Mutations in a nanobody designed against RidA

The target is the enamine deaminase RidA (YjgF/YER057c/UK114 family) from Actinomycetota.

Target sequence: MEPADLPPSPHTLVNPPELGPTPGFSHAVVPAPGRAVHLAGQIASGPGGTLVARDLPDQFGVALDNVVTALRACGGAPEHLVSLTIYTTDVPGYRSAAREIGRAYRARLGRHYPAMALLGVTDLFEPGALVELVGAAVIPDSGPGGTSA

Starting nanobody, numbered sequentially along the chain: EVQLVESGGGLVQPGGSLRLSCAASGFTSSNYVMAWFRQAPGKEREGVSGIFIVDGSAYYADSVKGRFTISSDNAKNTVYLQMNSLRPEDTAVYYCARMPPAYFFDLEPEDFPYWGKGTLVTVSS

The two are predicted to dock like this:
Amino acid sequence: MEPADLPPSPHTLVNPPELGPTPGFSHAVVPAPGRAVHLAGQIASGPGGTLVARDLPDQFGVALDNVVTALRACGGAPEHLVSLTIYTTDVPGYRSAAREIGRAYRARLGRHYPAMALLGVTDLFEPGALVELVGAAVIPDSGPGGTSA
Amino acid sequence: EVQLVESGGGLVQPGGSLRLSCAASGFTSSNYVMAWFRQAPGKEREGVSGIFIVDGSAYYADSVKGRFTISSDNAKNTVYLQMNSLRPEDTAVYYCARMPPAYFFDLEPEDFPYWGKGTLVTVSS
């Protein structure tokens, strides 16, 4: 999959040097003025509500598609994400597949890296789910002929 | 002061083997990612292999899978790249790189804040 070519995020990504390098996430995001969007957790479910992928990288891709779908239904776009929390039942499996997961991420969000965490959990509510993604966004205000900063 | 020092490069015939080493010093974290990149003349730097030190999870570029093996000796703060069945297209300067653990890890050079100076591998008759 080829990386997405997103517009620059309207939000300010803040990475203090004293917290060290941030490959693949930001330490903080200061959103542009706008409407807050709180997204429900998404797993690799299809339109019928059943899991449509088996392995962790494919589940990650479908779950991220579902995050983007929910955000677009609110009038947002992927570069509006301010945070994304990753819950997985299999942290070692995530590490082993991190390259494939990174390709799936960039295909949808490019190099837009919001504030993020990755956490291992004992289980997820849906049997067979390996990953659940919880996002939040701010859709920036649009003024006459201008862009909010 | 933090350092990554590669060694083990050299001239080898096609079908041969080499083992590269990368010794790390001055780092205090035990949870990190080490990777090998390579750059052939006139080409972009490309990811070869990477390893999560905490559990040894490893991954490889498709072009080297089955021929190269990454491993670590945490007691020596050293990672290795065993390169077997070498081909002329493997000729490059090989760089060791290090980063904090990443949630998305695609062997992209811009994601790695720490680099060694490189070691030359030449595969030629």

All structures and binding effects described here, however plausible, are computed and not measured.

The first design, F104M, changes binder Phe104 in CDR3, which sits in a largely hydrophobic target pocket formed by Gly24, Phe60, Ile86, Ile101, Gly102, Tyr105, Tyr113 and Met116. The variant is predicted to gain affinity and becomes the baseline. Methionine keeps these contacts except Ile86 and Gly102, so a slimmer nonpolar side chain may fit more easily than the ring.

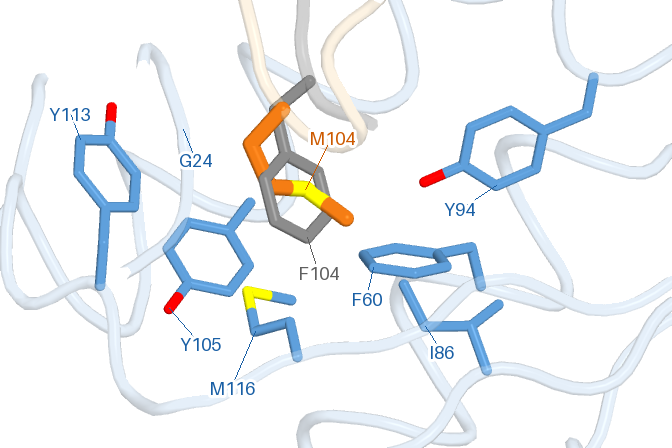
F104M, with the old side chain in gray, the new one in orange and target residues, including Phe60, Tyr105, Tyr113 and Met116, in blue. Here and below, any dashes link polar atoms that lie close in one sampled model; the text follows the consensus of the predictions, so the two can differ.

D111Q removes the charge from binder Asp111, a CDR3 residue salt-bridged to target Arg111. The modelled complex is about equally stable, and the baseline stays. Glutamine only grazes target Pro23, Gly24 and Tyr113, which suggests that the bridge contributes little.

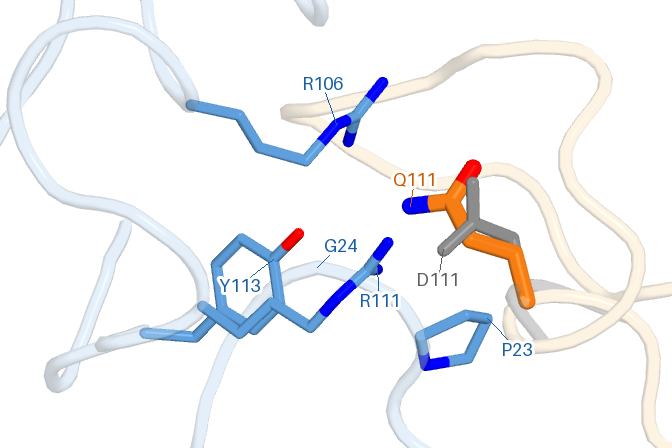
D111Q with target Pro23, Gly24, Arg111 and Tyr113.

D106Q neutralizes binder Asp106 in CDR3, which lies against target Arg99 and pairs with Arg106. Predicted affinity is essentially unchanged, and the mutation is not kept. Glutamine hydrogen-bonds to target Arg106, perhaps compensating for the salt bridge.

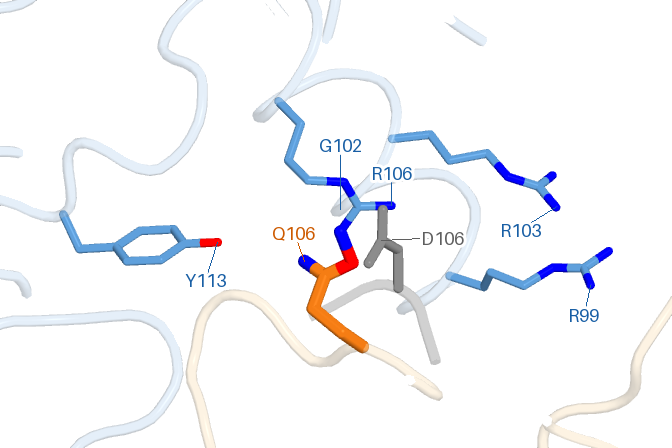
D106Q with target Arg99, Arg103 and Arg106.

F52L+D106E+Y114F alters the same aspartate, binder Phe52 in CDR2, which contacts target Arg95 and Ala98, and binder Tyr114 in CDR3, which touches target Pro21. With these mutations, binding is predicted to loosen, so they are dropped. Leu52 no longer reaches Ala98, and Phe114 leaves the target. Glu106 trades the salt bridge for a hydrogen bond to the backbone of target Arg103. Any of these changes could be responsible.

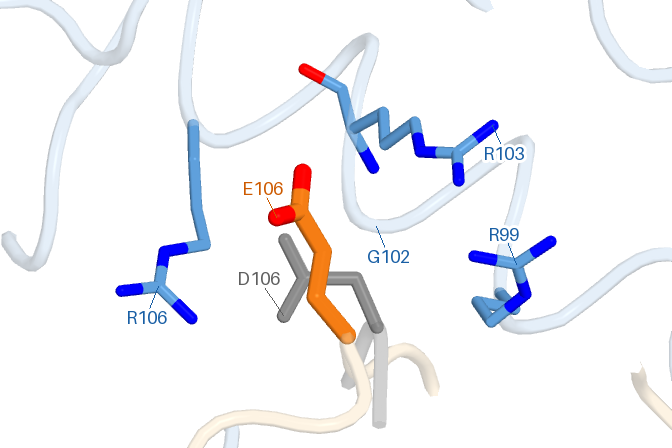
D106E with target Arg99, Gly102, Arg103 and Arg106.

D111E lengthens the binder acid that pairs with target Arg111. The variant is expected to engage the target about as strongly as the baseline, which stands. Glutamate bridges to both target Arg106 and Arg111, again suggesting that charge pairing from this position matters little.

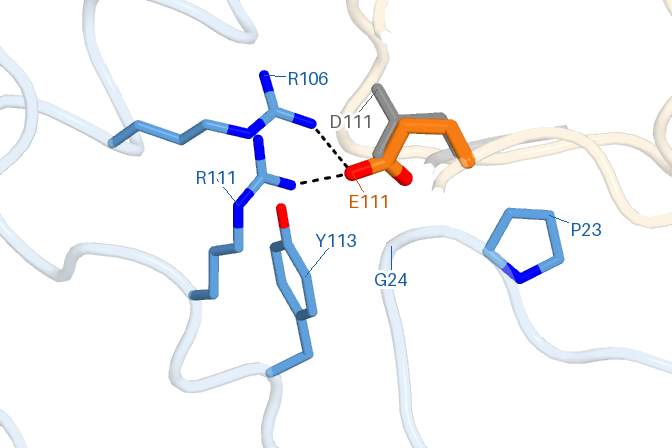
D111E with target Arg106, Arg111 and Tyr113.

S57F+Y103F+D111E combines that glutamate with mutations at binder Ser57 in CDR2, beside target Arg95, and binder Tyr103 in CDR3. The tyrosine rests on target Phe25 and the Met116–Leu118 strand, and its backbone hydrogen-bonds to target Tyr94. Predicted affinity decreases, and the baseline is retained. Phe103 preserves those contacts, while Phe57 shifts to target Ser96. Since D111E alone is neutral, the bulk at 57 or the missing hydroxyl at 103 is the likelier cause.

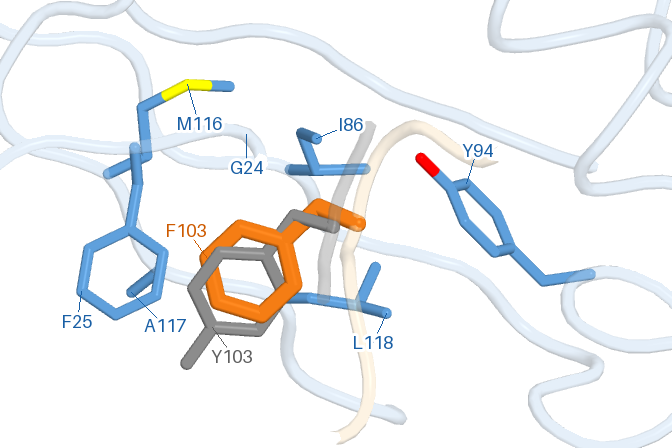
Y103F with target Phe25, Tyr94, Met116, Ala117 and Leu118.

L107D replaces binder Leu107 in CDR3, which only brushes target Arg99. The variant is predicted to gain a great deal of affinity and becomes the baseline. Aspartate forms a salt bridge with Arg99, and binder Ser57 gains a hydrogen bond to the backbone of target Pro92. An acid probably suits this arginine-rich helix much better than a hydrocarbon does.

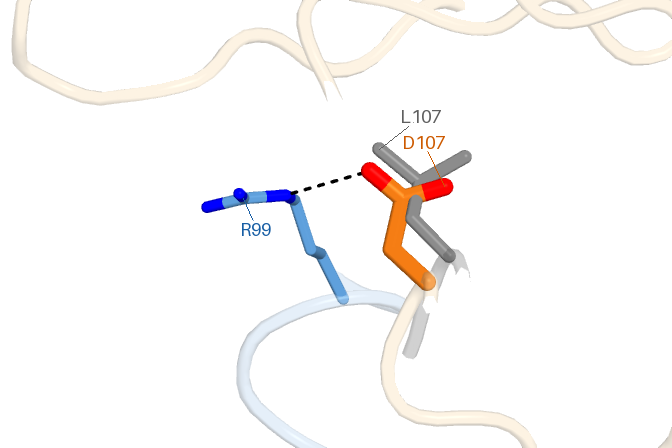
L107D with target Arg99.

Y103V shrinks the binder tyrosine that covers target Phe25 and Met116–Leu118. The computed stability of the complex is about the same, and tyrosine stays. Valine loses Phe25 but keeps the strand contacts and the backbone bond to target Tyr94, so the ring appears dispensable.

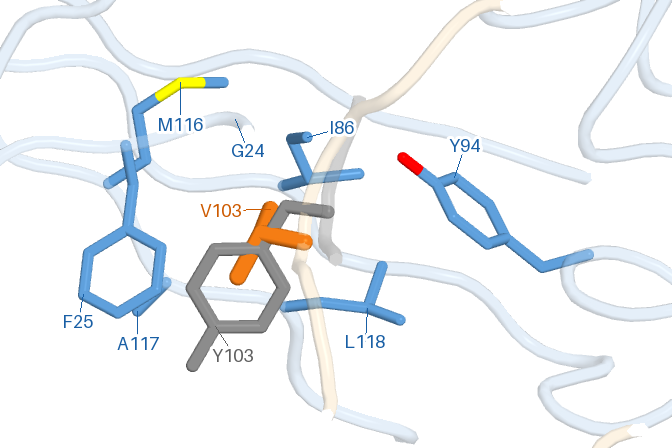
Y103V with target Phe25, Tyr94, Met116, Ala117 and Leu118.

F52Y+Y59F+M104V changes binder Phe52, against target Arg95 and Ala98, binder Tyr59 in CDR2, against target Arg99, and binder Met104 in the pocket. Predicted affinity improves, and all three mutations enter the baseline. Tyr52 keeps only Arg95, while Phe59 spans Ala98 and Arg99. Val104 sits less deeply, touching target Tyr105, Tyr113 and Met116, and binder Asp106 gains a salt bridge to target Arg111. The benefit cannot be assigned to one mutation, but filling the pocket seems unnecessary.

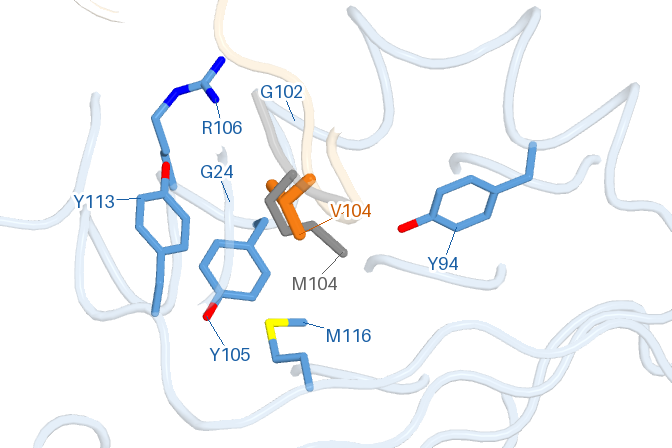
M104V with target Tyr105, Tyr113 and Met116.

F105Y adds a hydroxyl to binder Phe105 in CDR3, which lies on target Ala98 and Arg99 and hydrogen-bonds through its backbone to target Arg106. Tighter binding is predicted, and the mutation is carried forward. The contacts stay the same and do not explain the gain.

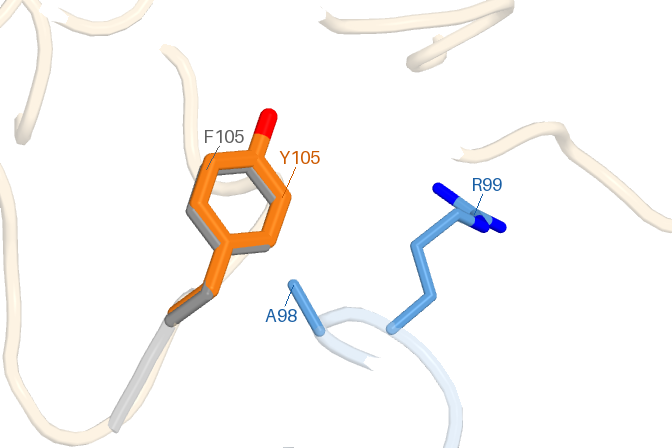
F105Y with target Ala98 and Arg99.

D55G removes the side chain of binder Asp55 in CDR2, which forms a salt bridge with target Arg95. The variant is predicted to bind less strongly than the baseline and is set aside. Glycine makes no lasting target contact, so the lost charge pair is the likely cost, although a more flexible loop could contribute.

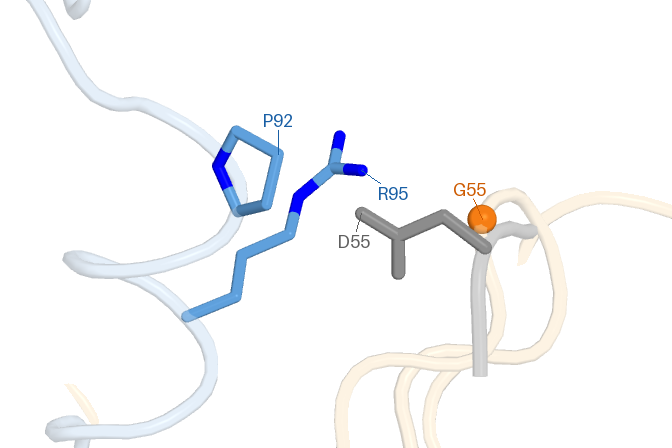
D55G with target Pro92 and Arg95.

D55H+S57A+F59V changes that aspartate, binder Ser57, bonded to the target Pro92 backbone, and binder Phe59, lying over target Ala98 and Arg99. Predicted affinity falls far below the baseline, which is kept. His55 offers target Arg95 a hydrogen bond in place of the salt bridge, Ala57 loses the Pro92 bond, and Val59 loses Ala98. The backbone of binder Tyr60 also releases Arg99. These losses along one helix probably add up.

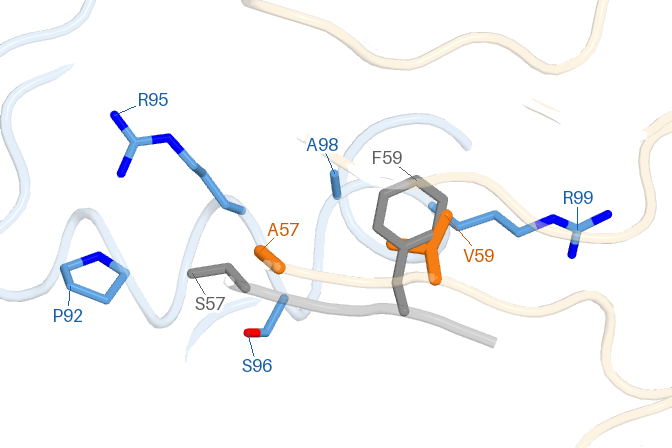
F59V and S57A with target Pro92, Arg95, Ala98 and Arg99.

F59Y+Y103G+D107E alters binder Phe59 on target Ala98 and Arg99, binder Tyr103 on the target strand, and binder Asp107, paired with Arg99. The variant is predicted to lose much affinity and is discarded. Tyr59 gives up Ala98, while Glu107 bridges to target Arg99 and Arg103. Gly103 keeps only its backbone bond to target Tyr94. Losing the strand packing, which valine preserved, is a plausible cause, though it is not tested alone.

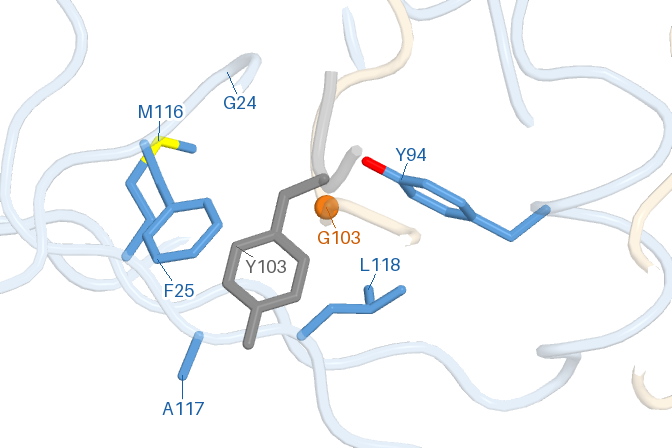
Y103G with target Phe25, Tyr94, Met116, Ala117 and Leu118.

D107L restores leucine in place of the binder aspartate paired with target Arg99. The modelled complex is far less stable, so aspartate stays. Leucine touches Arg99 but cannot complement its charge, and binder Phe59, Tyr60 and Tyr105 all lose contact with it. The salt bridge may therefore hold this arginine in position for its other partners.

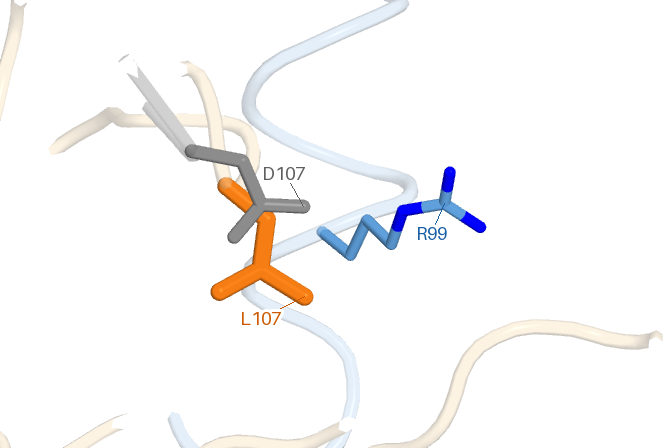
D107L with target Arg99.

V104H replaces binder Val104, which rests against target Tyr105 and Tyr113. Predicted affinity is sharply reduced, and valine is retained. Histidine reaches target Ile101 and hydrogen-bonds to the backbone of target Gly24, while binder Tyr105 and Asp106 lose their bonds to target Arg106 and Arg111, respectively. Burying a polar ring in this pocket probably costs more than the new bond returns.

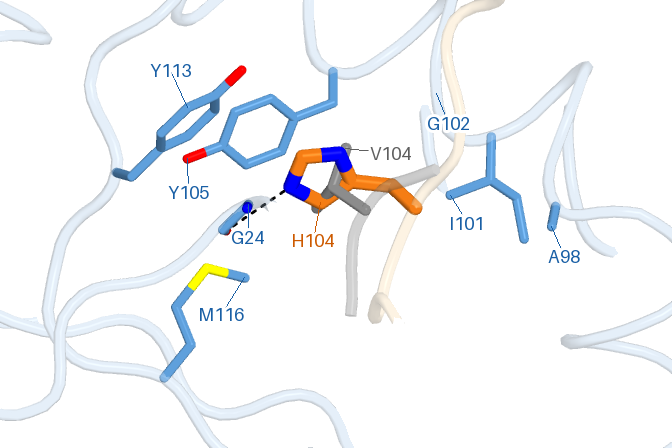
V104H with target Gly24, Ile101, Tyr105 and Tyr113.

F59V on its own removes the binder ring that spans target Ala98 and Arg99. Looser binding is expected, and the baseline stands. Valine touches only Arg99, and binder Ser57 loses its bond to target Pro92, suggesting that the ring helps seat CDR2 on the helix. The predicted loss is smaller than with D55H+S57A+F59V, so the other mutations there likely add to it.

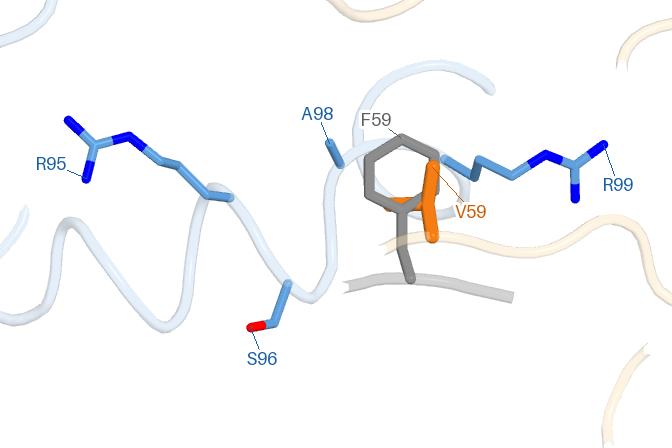
F59V with target Arg95, Ser96, Ala98 and Arg99.

S57G+F59D+Y103L changes binder Ser57, at target Pro92 and Arg95, Phe59, at target Ala98 and Arg99, and Tyr103, at target Phe25 and the strand. The variant is predicted to engage the target less strongly than the baseline and is not adopted. Gly57 makes only faint contact, Asp59 hydrogen-bonds to the backbone of Ala98 and Arg99, and binder Tyr60 loses its bond to Arg99. Leu103 keeps most of the packing, so the CDR2 mutations are the likelier cause.

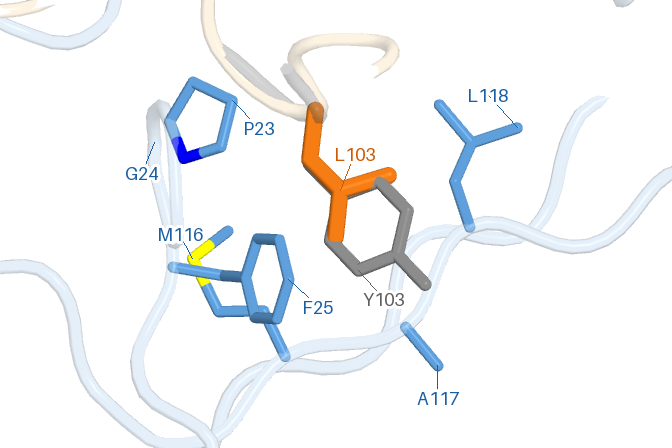
Y103L with target Pro23, Phe25, Met116 and Leu118.

The best design carries F52Y+Y59F+M104V+F105Y+L107D. Its interface is modelled with confidence, and it is predicted to bind far better than the starting nanobody.

Final sequence: EVQLVESGGGLVQPGGSLRLSCAASGFTSSNYVMAWFRQAPGKEREGVSGIYIVDGSAFYADSVKGRFTISSDNAKNTVYLQMNSLRPEDTAVYYCARMPPAYVYDDEPEDFPYWGKGTLVTVSS

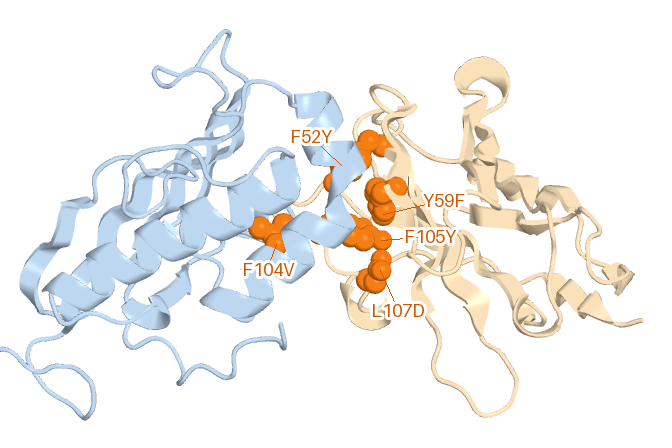
The final complex, with the target in pale blue, the binder in pale orange and side chains that differ from the start as orange spheres.

Against this target, the predictions favor acids facing the helix arginines, above all binder Asp107 opposite target Arg99, and also binder Asp55 opposite target Arg95. Charge is less important at binder positions 106 and 111, where glutamine is tolerated. Aromatic rings are favored over target Ala98 and Arg99, with phenylalanine at binder position 59 and tyrosine at 105. Binder Ser57, bonded to the target Pro92 backbone, appears worth keeping, though it is changed only in combinations.

The predictions also favor a nonpolar residue of modest size, such as methionine or valine, at binder position 104, and a side chain at 103 that can pack on the target Met116–Leu118 strand, where tyrosine and valine both serve. On the binder, they argue against histidine at 104, leucine at 107, valine at 59, glycine at 55 and, less certainly, glycine at 103.